Designing a minibinder for ribosomal protein uS8

The target is bacterial small ribosomal subunit protein uS8: MDPVADMLVTIKNGYMAKKAQVIIPYSKFKFEIAKILEKEQFIGKVTKKDSRLPAGKAKIEVELLYDKQKPKISEIKRVSKLGLRVYTKGKNIKGIKGGKGIIIISTPKGVMTGSQAKAKNLGGEVICQVW

The starting design is a 71-residue minibinder: MSEIFTEEEKKLLDQFKELVDYLKKNKPTKESIKKFEKLKEKLMDKAYSRDNPELGIKKWDAIMSVQNKLN

Here is the predicted structure of the unmutated complex.
């Protein structure tokens, strides 16, 4: 199973169940993606919770956000496949179709929105689209 | 092959290269895709470590160069 896809499904299912939060197994890569979602206000506070045990595994605690009981995320689309690449020399990253959302992209300098990558002339792998 | 990776990271990268070579020659299975994505996540964690950001950029480039052989 794709660890990033698992995280996105967990968040989507949490919203469908109207949960206040979801818990995701930690990785630095997943944490960086979640921090972008937090910054863009598609989810609430994102917190790394270390295990109290030396061999224990850290978790990502994700607060879910609702606007008048409506989830802040309408849709998440996992984009990445084997070999998918996106370069941002100014012409391959466009605004989200429909104008409402973001693209999250993995670049050499970090995980960021597509608009941030375009502004910095960075290319990278498209992770997901979020509305 | 990367001179920018630690010994532990070189072992991970070598496993990733072998799996990419396997995937070029064989149809993907659910198991091989799972192994690919788990190895990639571990390598991405190393590339996005903030201990040495300049090496992180080089690690990211190396990982993507290997992955791109599947195109």
């Amino acid at each position: 199973m794709d660890p990033v896809a698992d995280m996105l499904v967990t968040i989507k299912n949490g919203y469908m169940a109207k949960k206040a939060q979801v818990i995701i197994p930690y990785s630095k890569f997943k944490f960086e993606i979640a921090k972008i979602l937090e910054k863009e206000q598609f989810i609430g506070k994102v917190t790394k919770k270390d295990s109290r045990l030396p061999a224990g595994k850290a978790k990502i605690e994700v607060e879910l956000l609702y606007d008048k009981q409506k989830p802040k995320i309408s849709e998440i689309k996992r984009v990445s496949k084997l070999g998918l690449r996106v370069y941002t020399k100014g012409k391959n990253i466009k605004g989200i179709k429909g104008g409402k959302g973001i693209i999250i992209i993995s670049t050499p300098k970090g995980v960021m929105t597509g608009s941030q990558a375009k502004a910095k002339n960075l290319g990278g792998e498209v992770i997901c689209q979020v509305w | 092959m990367s001179e920018i990776f630690t010994e532990e990271e070189k072992k991970l990268l070598d496993q990733f290269k072998e799996l990419v070579d396997y995937l070029k020659k064989n149809k993907p299975t659910k198991e091989s895709i799972k192994k690919f994505e788990k190895l990639k996540e571990k390598l991405m964690d190393k590339a996005y470590s903030r201990d040495n950001p300049e090496l992180g950029i080089k690690k990211w480039d190396a990982i993507m160069s290997v992955q791109n052989k599947l195109n």

The binder's second helix lies along the target's Asp2, Pro3 and Ser27 to Phe29, and reaches Leu82 and Glu125. Its third helix meets the target's Arg85 and the stretch from Ser106 to Lys109. All structures and binding outcomes here are computed predictions, unconfirmed by measurement. Each round makes changes to the template, the best design so far, and is compared with it.

Does changing lysine 34 to leucine and methionine 64 to tryptophan improve or worsen predicted binding? It worsens it greatly. In the template, binder Lys34 grazes target Met1, and the backbone of binder Met64 hydrogen-bonds to target Arg85. The variant has no reliable placement on the target, so its contacts cannot reveal which change is responsible.

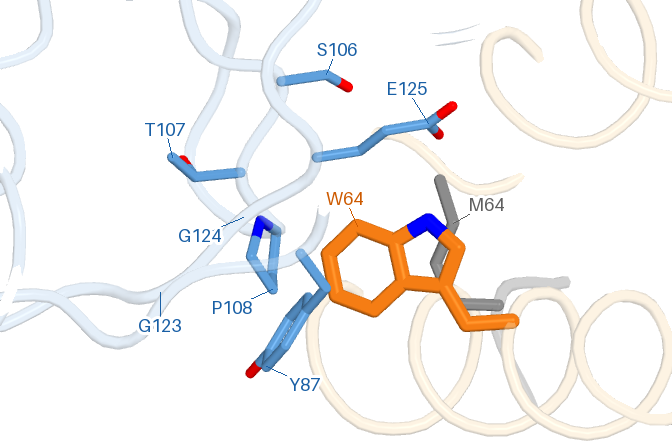
Methionine 64 to tryptophan near target Tyr87, Pro108 and Glu125, with the old side chain gray, the new one orange and target residues blue. Dashes in these pictures mark polar contacts in a single prediction; a bond that most other predictions lack is treated as absent in the text.

Is it true that glutamate 37 to asparagine, with tyrosine 48 to threonine, would impair recognition? Yes, predicted recognition suffers badly, and the binding position becomes uncertain. Binder Glu37 sits against target Asp2, while binder Tyr48 rests on target Phe29, Gly110 and Val111 and hydrogen-bonds to Ser106 and the Thr107 backbone. Threonine is probably too short to span that patch, though the changes are not separated.

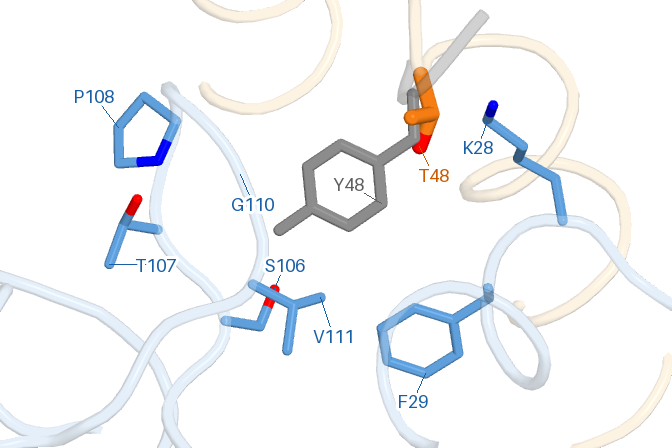
Tyrosine 48 to threonine, overlaid on the earlier pose, near target Phe29, Ser106 and Val111.

How does phenylalanine 36 to methionine, with glutamine 67 to methionine, compare in predicted affinity? It falls far short of the template. Binder Phe36 leans on target Leu82, and binder Gln67 on target Arg85. Flexible methionines replace a rigid ring and a polar amide, and either swap might explain why no dependable complex emerges.

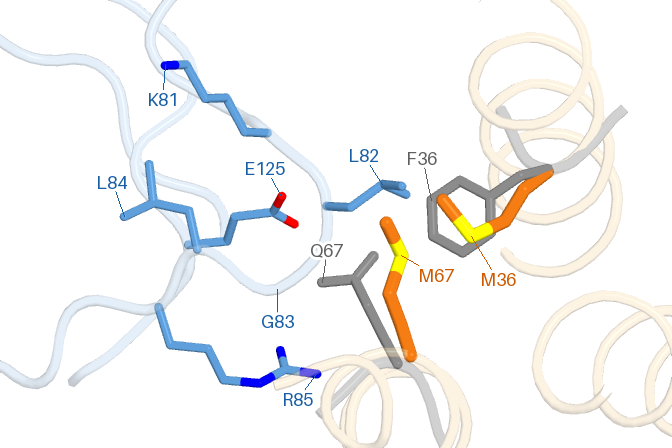
Phenylalanine 36 and glutamine 67 to methionine, overlaid on the earlier pose, near target Leu82 and Arg85.

Is binding diminished by lysine 34 to arginine and tryptophan 60 to alanine? Yes, sharply in the prediction, which cannot place the binder with confidence. Binder Trp60 covers target Ser106 to Pro108 and Gly124, hydrogen-bonding to Ser106 and the Thr107 backbone. Losing that ring seems a likelier cause than exchanging positive residues at lightly engaged position 34.

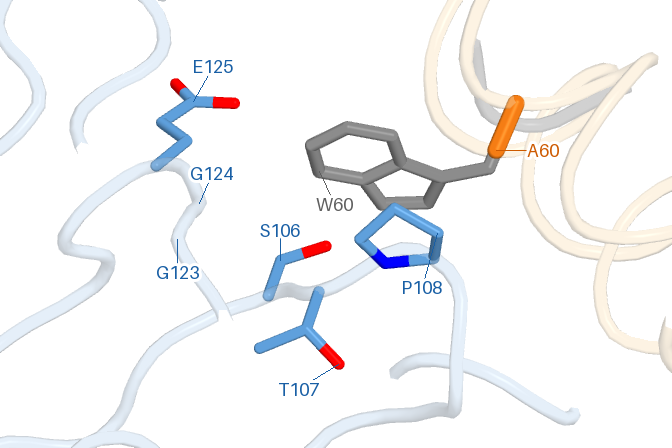
Tryptophan 60 to alanine near target Ser106, Thr107, Pro108 and Gly124.

Is binding enhanced by lysine 34 to glutamate and lysine 38 to isoleucine? Yes, it is predicted to be, and this variant becomes the template. Where lysine only skimmed target Met1, binder Glu34 nestles against it and hydrogen-bonds to its backbone. Binder Ile38 brushes target Pro3, where lysine had no lasting contact. Either change, or both, may help secure the start of the target chain.

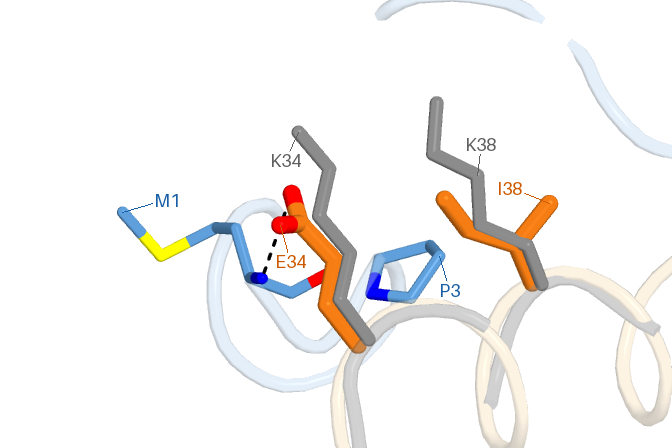
Lysine 34 to glutamate and lysine 38 to isoleucine beside target Met1 and Pro3.

Does glutamate 41 to phenylalanine leave binding intact? No, modelled binding weakens. Binder Glu41 lies among target Pro3, Ser27, Phe29 and Lys30, with a hydrogen bond to Ser27 and a salt bridge to Lys30. Phenylalanine loses both bonds and reaches target Val4, while the third helix loses touch with target Tyr87. The ring may be too bulky here.

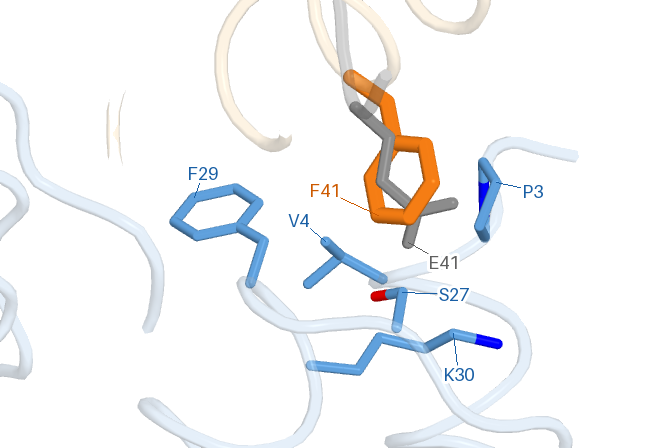
Glutamate 41 to phenylalanine among target Pro3, Val4, Ser27, Phe29 and Lys30.

Is glutamine 67 to tryptophan an improvement or a regression? A predicted regression. The new ring keeps contact with target Arg85 and adds Glu125, but glutamine's hydrogen bond to Tyr87 disappears. Binder Lys40 also ends up near the like-charged target Arg78, suggesting that accommodating tryptophan disturbs other parts of the interface.

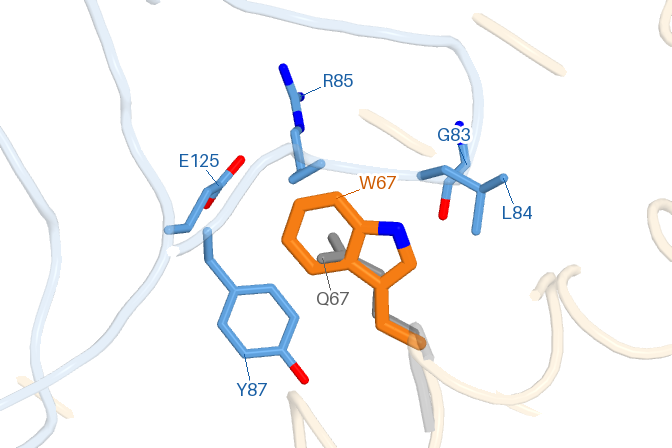
Glutamine 67 to tryptophan near target Arg85, Tyr87 and Glu125.

Would glutamate 37 to arginine impair recognition? Yes, severely according to the prediction, with no trustworthy bound arrangement. Binder Glu37 sits near the like-charged target Asp2, which makes charge reversal look attractive, but in this template it also forms a salt bridge with target Arg85. Arginine is probably repelled by that positive neighbourhood.

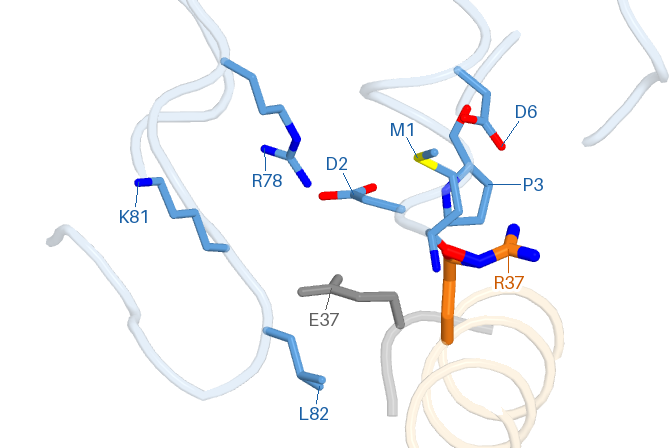
Glutamate 37 to arginine near target Asp2, Arg78 and Lys81.

How does affinity compare after glutamate 37 to phenylalanine and aspartate 61 to phenylalanine? The variant is predicted to outperform the template and replaces it. Binder Phe37 gives up the salt bridge but lies against target Asp2 and Ser80 without a charge clash. Binder Phe61 settles on target Pro108, which aspartate only grazed, and proline rings suit aromatic partners. Binder Gln67 and Asn71 also gain contacts along target Gly83 and Leu84. The credit belongs to the pair.

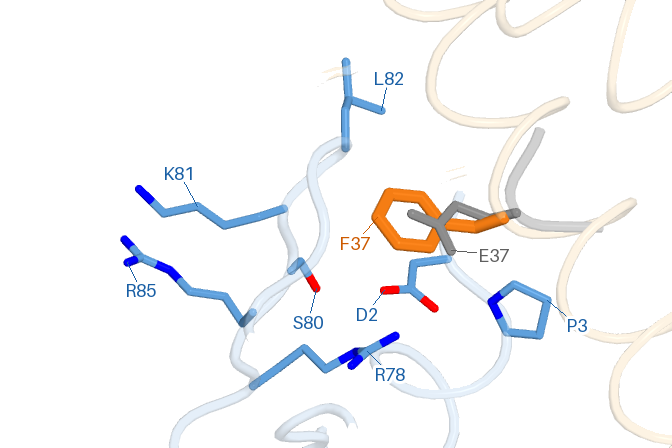
Glutamate 37 to phenylalanine near target Asp2, Ser80 and Arg85.

On this template, does glutamate 41 to phenylalanine diminish binding? Yes, the computed loss is large. The ring meets target Pro3, Val4 and Phe29 but leaves Ser27 and Lys30, and the whole binder shifts. Binder Glu34 loses its hydrogen bond to target Met1, and binder Gln67 and Asn71 slip from target Leu84 and Gly83, consistent with a wedge in the interface.

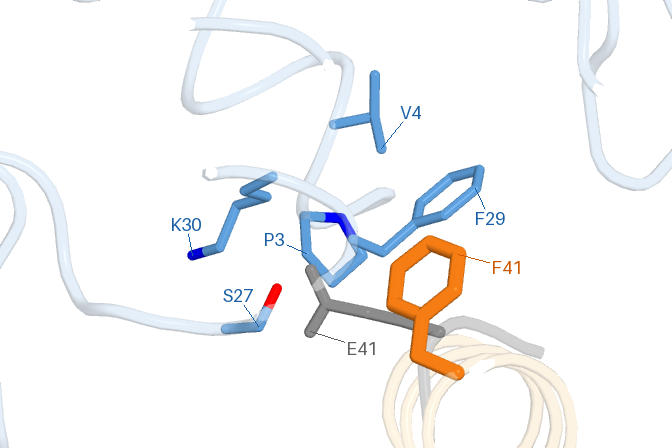
Glutamate 41 to phenylalanine near target Pro3, Val4 and Phe29.

Do glycine 56 to methionine and isoleucine 57 to alanine enhance binding? No, it is expected to fall steeply. Binder Met56 reaches target Lys109, where glycine made no regular contact, while binder Ala57 lets go of Lys109 and keeps Pro108. Binder Tyr48 loses target Phe29 and its hydrogen bond to Ser106, so the pair may unsettle that neighbouring patch.

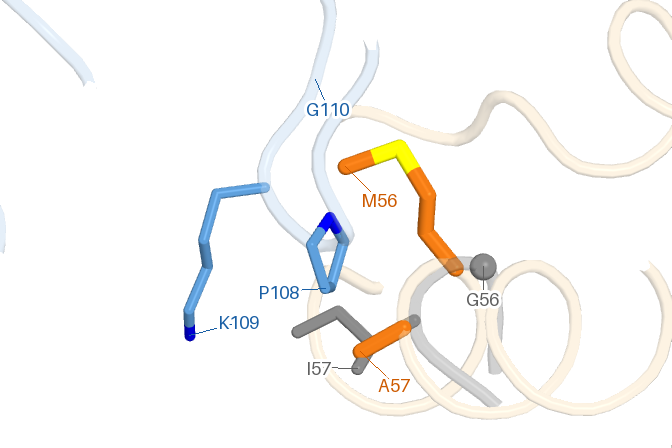
Glycine 56 to methionine and isoleucine 57 to alanine beside target Pro108 and Lys109.

Does binding stay intact with glutamate 41 to phenylalanine and glycine 56 to methionine? No, it is predicted to be much poorer. Binder Met56 again finds target Lys109, while binder Phe41 trades target Ser27 for Val4. The hydrogen bond to target Met1 and contacts with Gly83 and Leu84 go, as with Phe41 alone, so methionine offers no evident rescue.

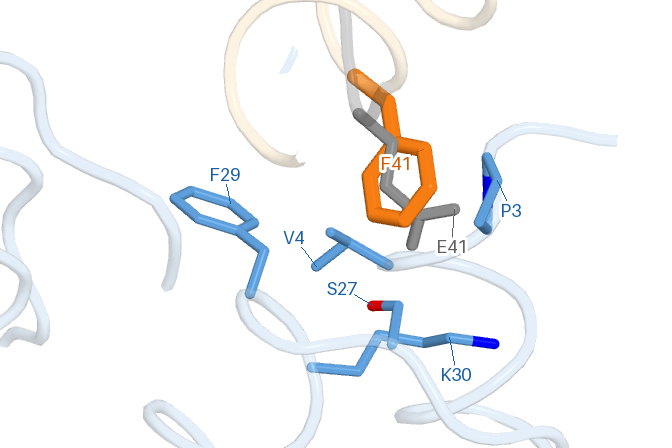
Glutamate 41 to phenylalanine near target Val4, Ser27 and Lys30.

Is lysine 35 to isoleucine, with glutamate 41 to phenylalanine, a step forward or back? A long step back in predicted binding. Binder position 35 makes no sustained target contact with either side chain. Binder Phe41 again reaches target Val4 and abandons Ser27 and Lys30, which is probably enough to explain the result.

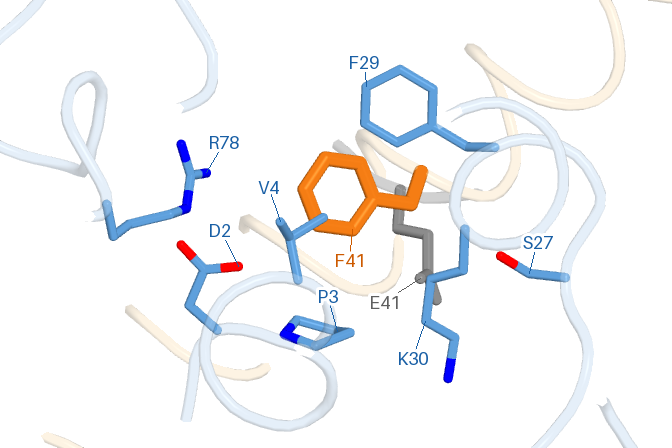
Glutamate 41 to phenylalanine near target Pro3, Val4, Ser27 and Phe29.

Is it true that aspartate 45 to glycine and glutamine 67 to isoleucine would impair recognition? No, predicted recognition holds about steady, and the template stays. Binder Gly45 loses aspartate's hydrogen bonds to the backbone of target Lys28 and Phe29. Binder Ile67 still rests on target Gly83 and Leu84, without glutamine's bonds to the Leu82 and Gly83 backbone and to Glu125. Such bonds may add little, since polar groups must shed water to form them.

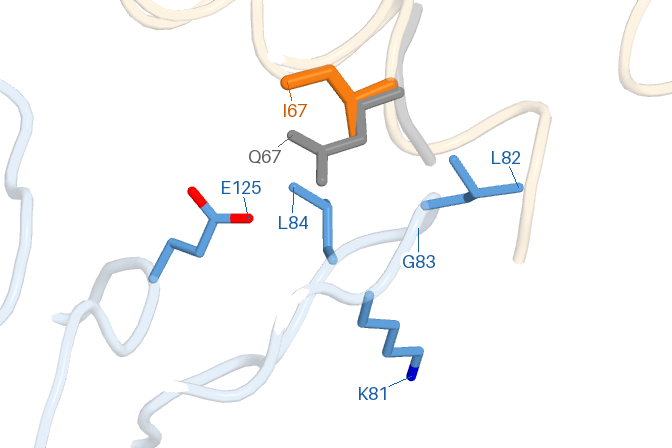
Glutamine 67 to isoleucine near target Gly83, Leu84 and Glu125.

How does arginine 50 to threonine compare in affinity? It closely matches the template in the prediction and is not kept. Binder Arg50, in a loop, sits near the like-charged target Lys28, whereas threonine stays clear of the target. Any repulsion it relieves appears minor.

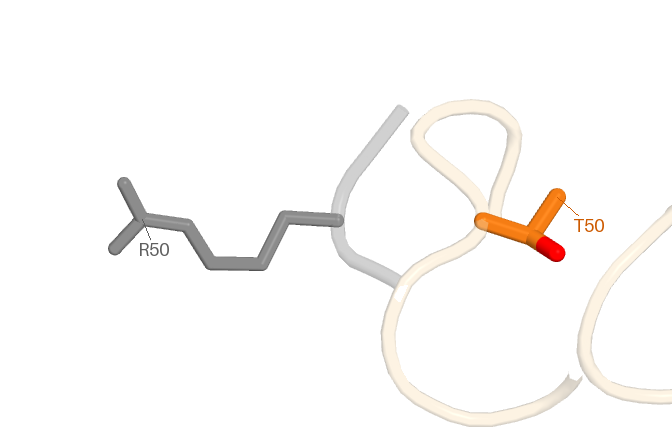
Arginine 50 to threonine, with the old binder overlaid on the new pose and no target residue close enough to draw.

Is binding diminished by isoleucine 57 to alanine and leucine 70 to valine? Yes, it is modelled as weaker. Binder Ala57 retains target Pro108 but loses Lys109, and binder Val70 only skims target Leu82 and Arg85, where leucine sat firmly on Leu82. Both changes trim nonpolar surface, and either could loosen the third helix.

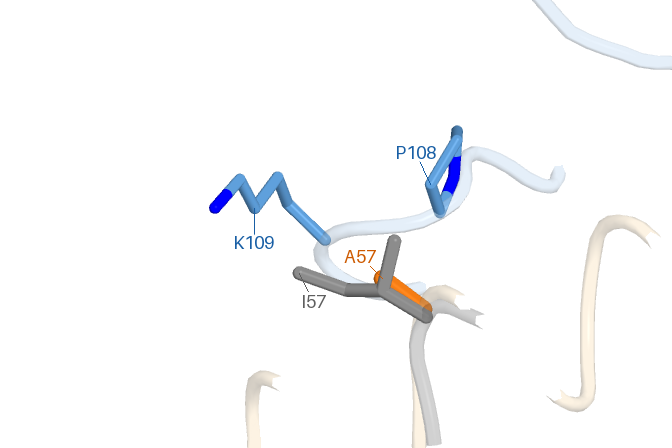
Isoleucine 57 to alanine beside target Pro108 and Lys109.

Is binding enhanced by glutamate 41 to proline and asparagine 71 to serine? No, predicted binding drops heavily. Binder Pro41 touches only target Val4, and proline may distort the helix, as binder Glu34 also leaves target Met1. Binder Ser71 loses asparagine's hold on target Gly83 and Leu84, including a hydrogen bond to the Leu84 backbone. Both changes are plausible causes.

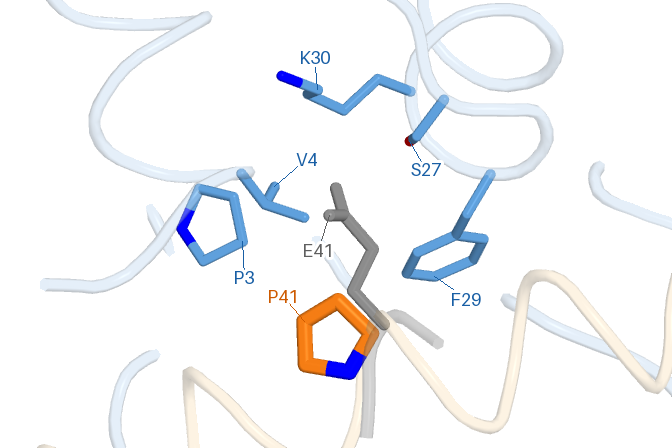
Glutamate 41 to proline near target Pro3, Val4 and Ser27.

Does glutamate 41 to valine leave binding intact? Yes, predicted binding even improves, and this variant becomes the template. Binder Val41 contacts only target Pro3, while binder Asp45 takes over hydrogen bonding to target Ser27. Glutamate's own bond is therefore dispensable, and a compact nonpolar side chain seems to fit better here.

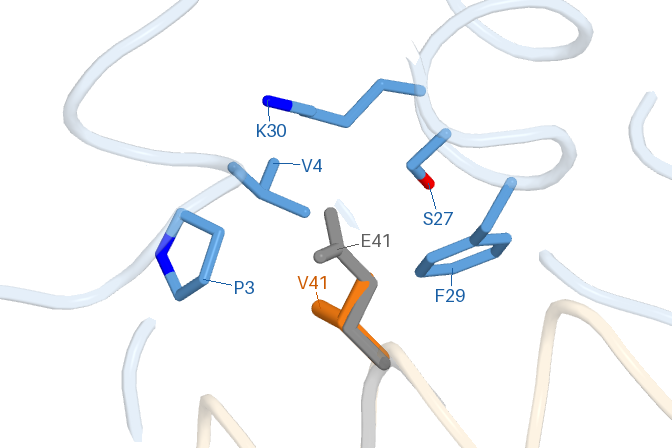
Glutamate 41 to valine near target Pro3 and Ser27.

Is valine 41 to phenylalanine, with isoleucine 57 to alanine, an improvement or a regression? A large predicted regression. Binder Phe41 spreads from target Pro3 onto Asp2, Val4 and Phe29, but binder Ile38 loses Pro3 and binder Asp45 loses its bond to Ser27. Binder Ala57 still touches target Pro108. Crowding at position 41 is the likely cause, though alanine may contribute.

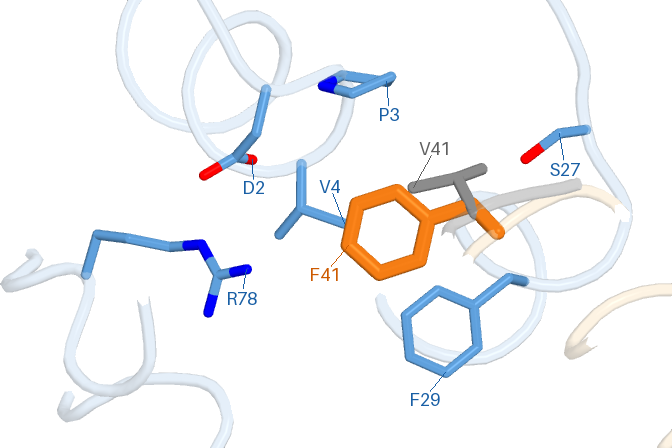
Valine 41 to phenylalanine near target Asp2, Pro3, Val4 and Phe29.

The best design overall is the one made by glutamate 41 to valine, and it is predicted to bind far better than the start. It also carries lysine 34 to glutamate, glutamate 37 to phenylalanine, lysine 38 to isoleucine and aspartate 61 to phenylalanine.

Its sequence is: MSEIFTEEEKKLLDQFKELVDYLKKNKPTKESIEKFFILKVKLMDKAYSRDNPELGIKKWFAIMSVQNKLN

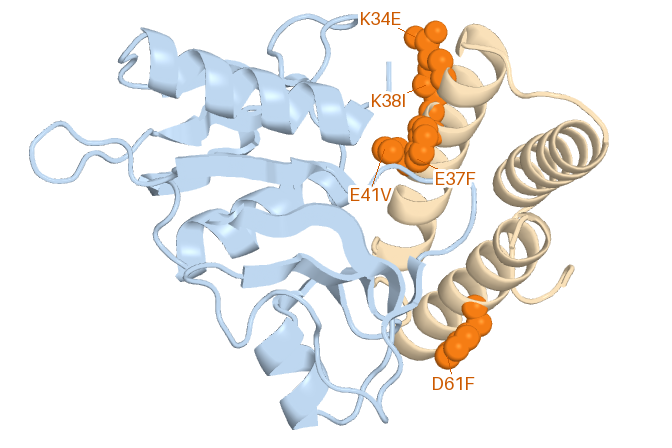
The final complex, with the target pale blue, the binder pale orange and the side chains that differ from the start as orange spheres.

What does this target want from a binder? The predictions favor large aromatics that also hydrogen-bond, binder Tyr48 and Trp60, over target Phe29 and Ser106 to Val111, with binder Ile57 and Phe61 on target Pro108. They favor nonpolar cover for target Leu82 from binder Phe36 and Leu70, and binder Asn71 along the target's Leu84 backbone. Near the start of the target chain, they favor binder Glu34 at Met1, Phe37 at Asp2, and Ile38 and a compact Val41 at Pro3. Most of these preferences rest on paired changes, but Val41 is supported on its own.

Binder positions 45 and 50 appear tolerant, as does 67 toward isoleucine. The predictions argue against phenylalanine and probably proline at 41, arginine at 37, tryptophan at 67, and shrinking positions 48, 57 or 60. A side chain that touches more of the target is not favored when it displaces its neighbours.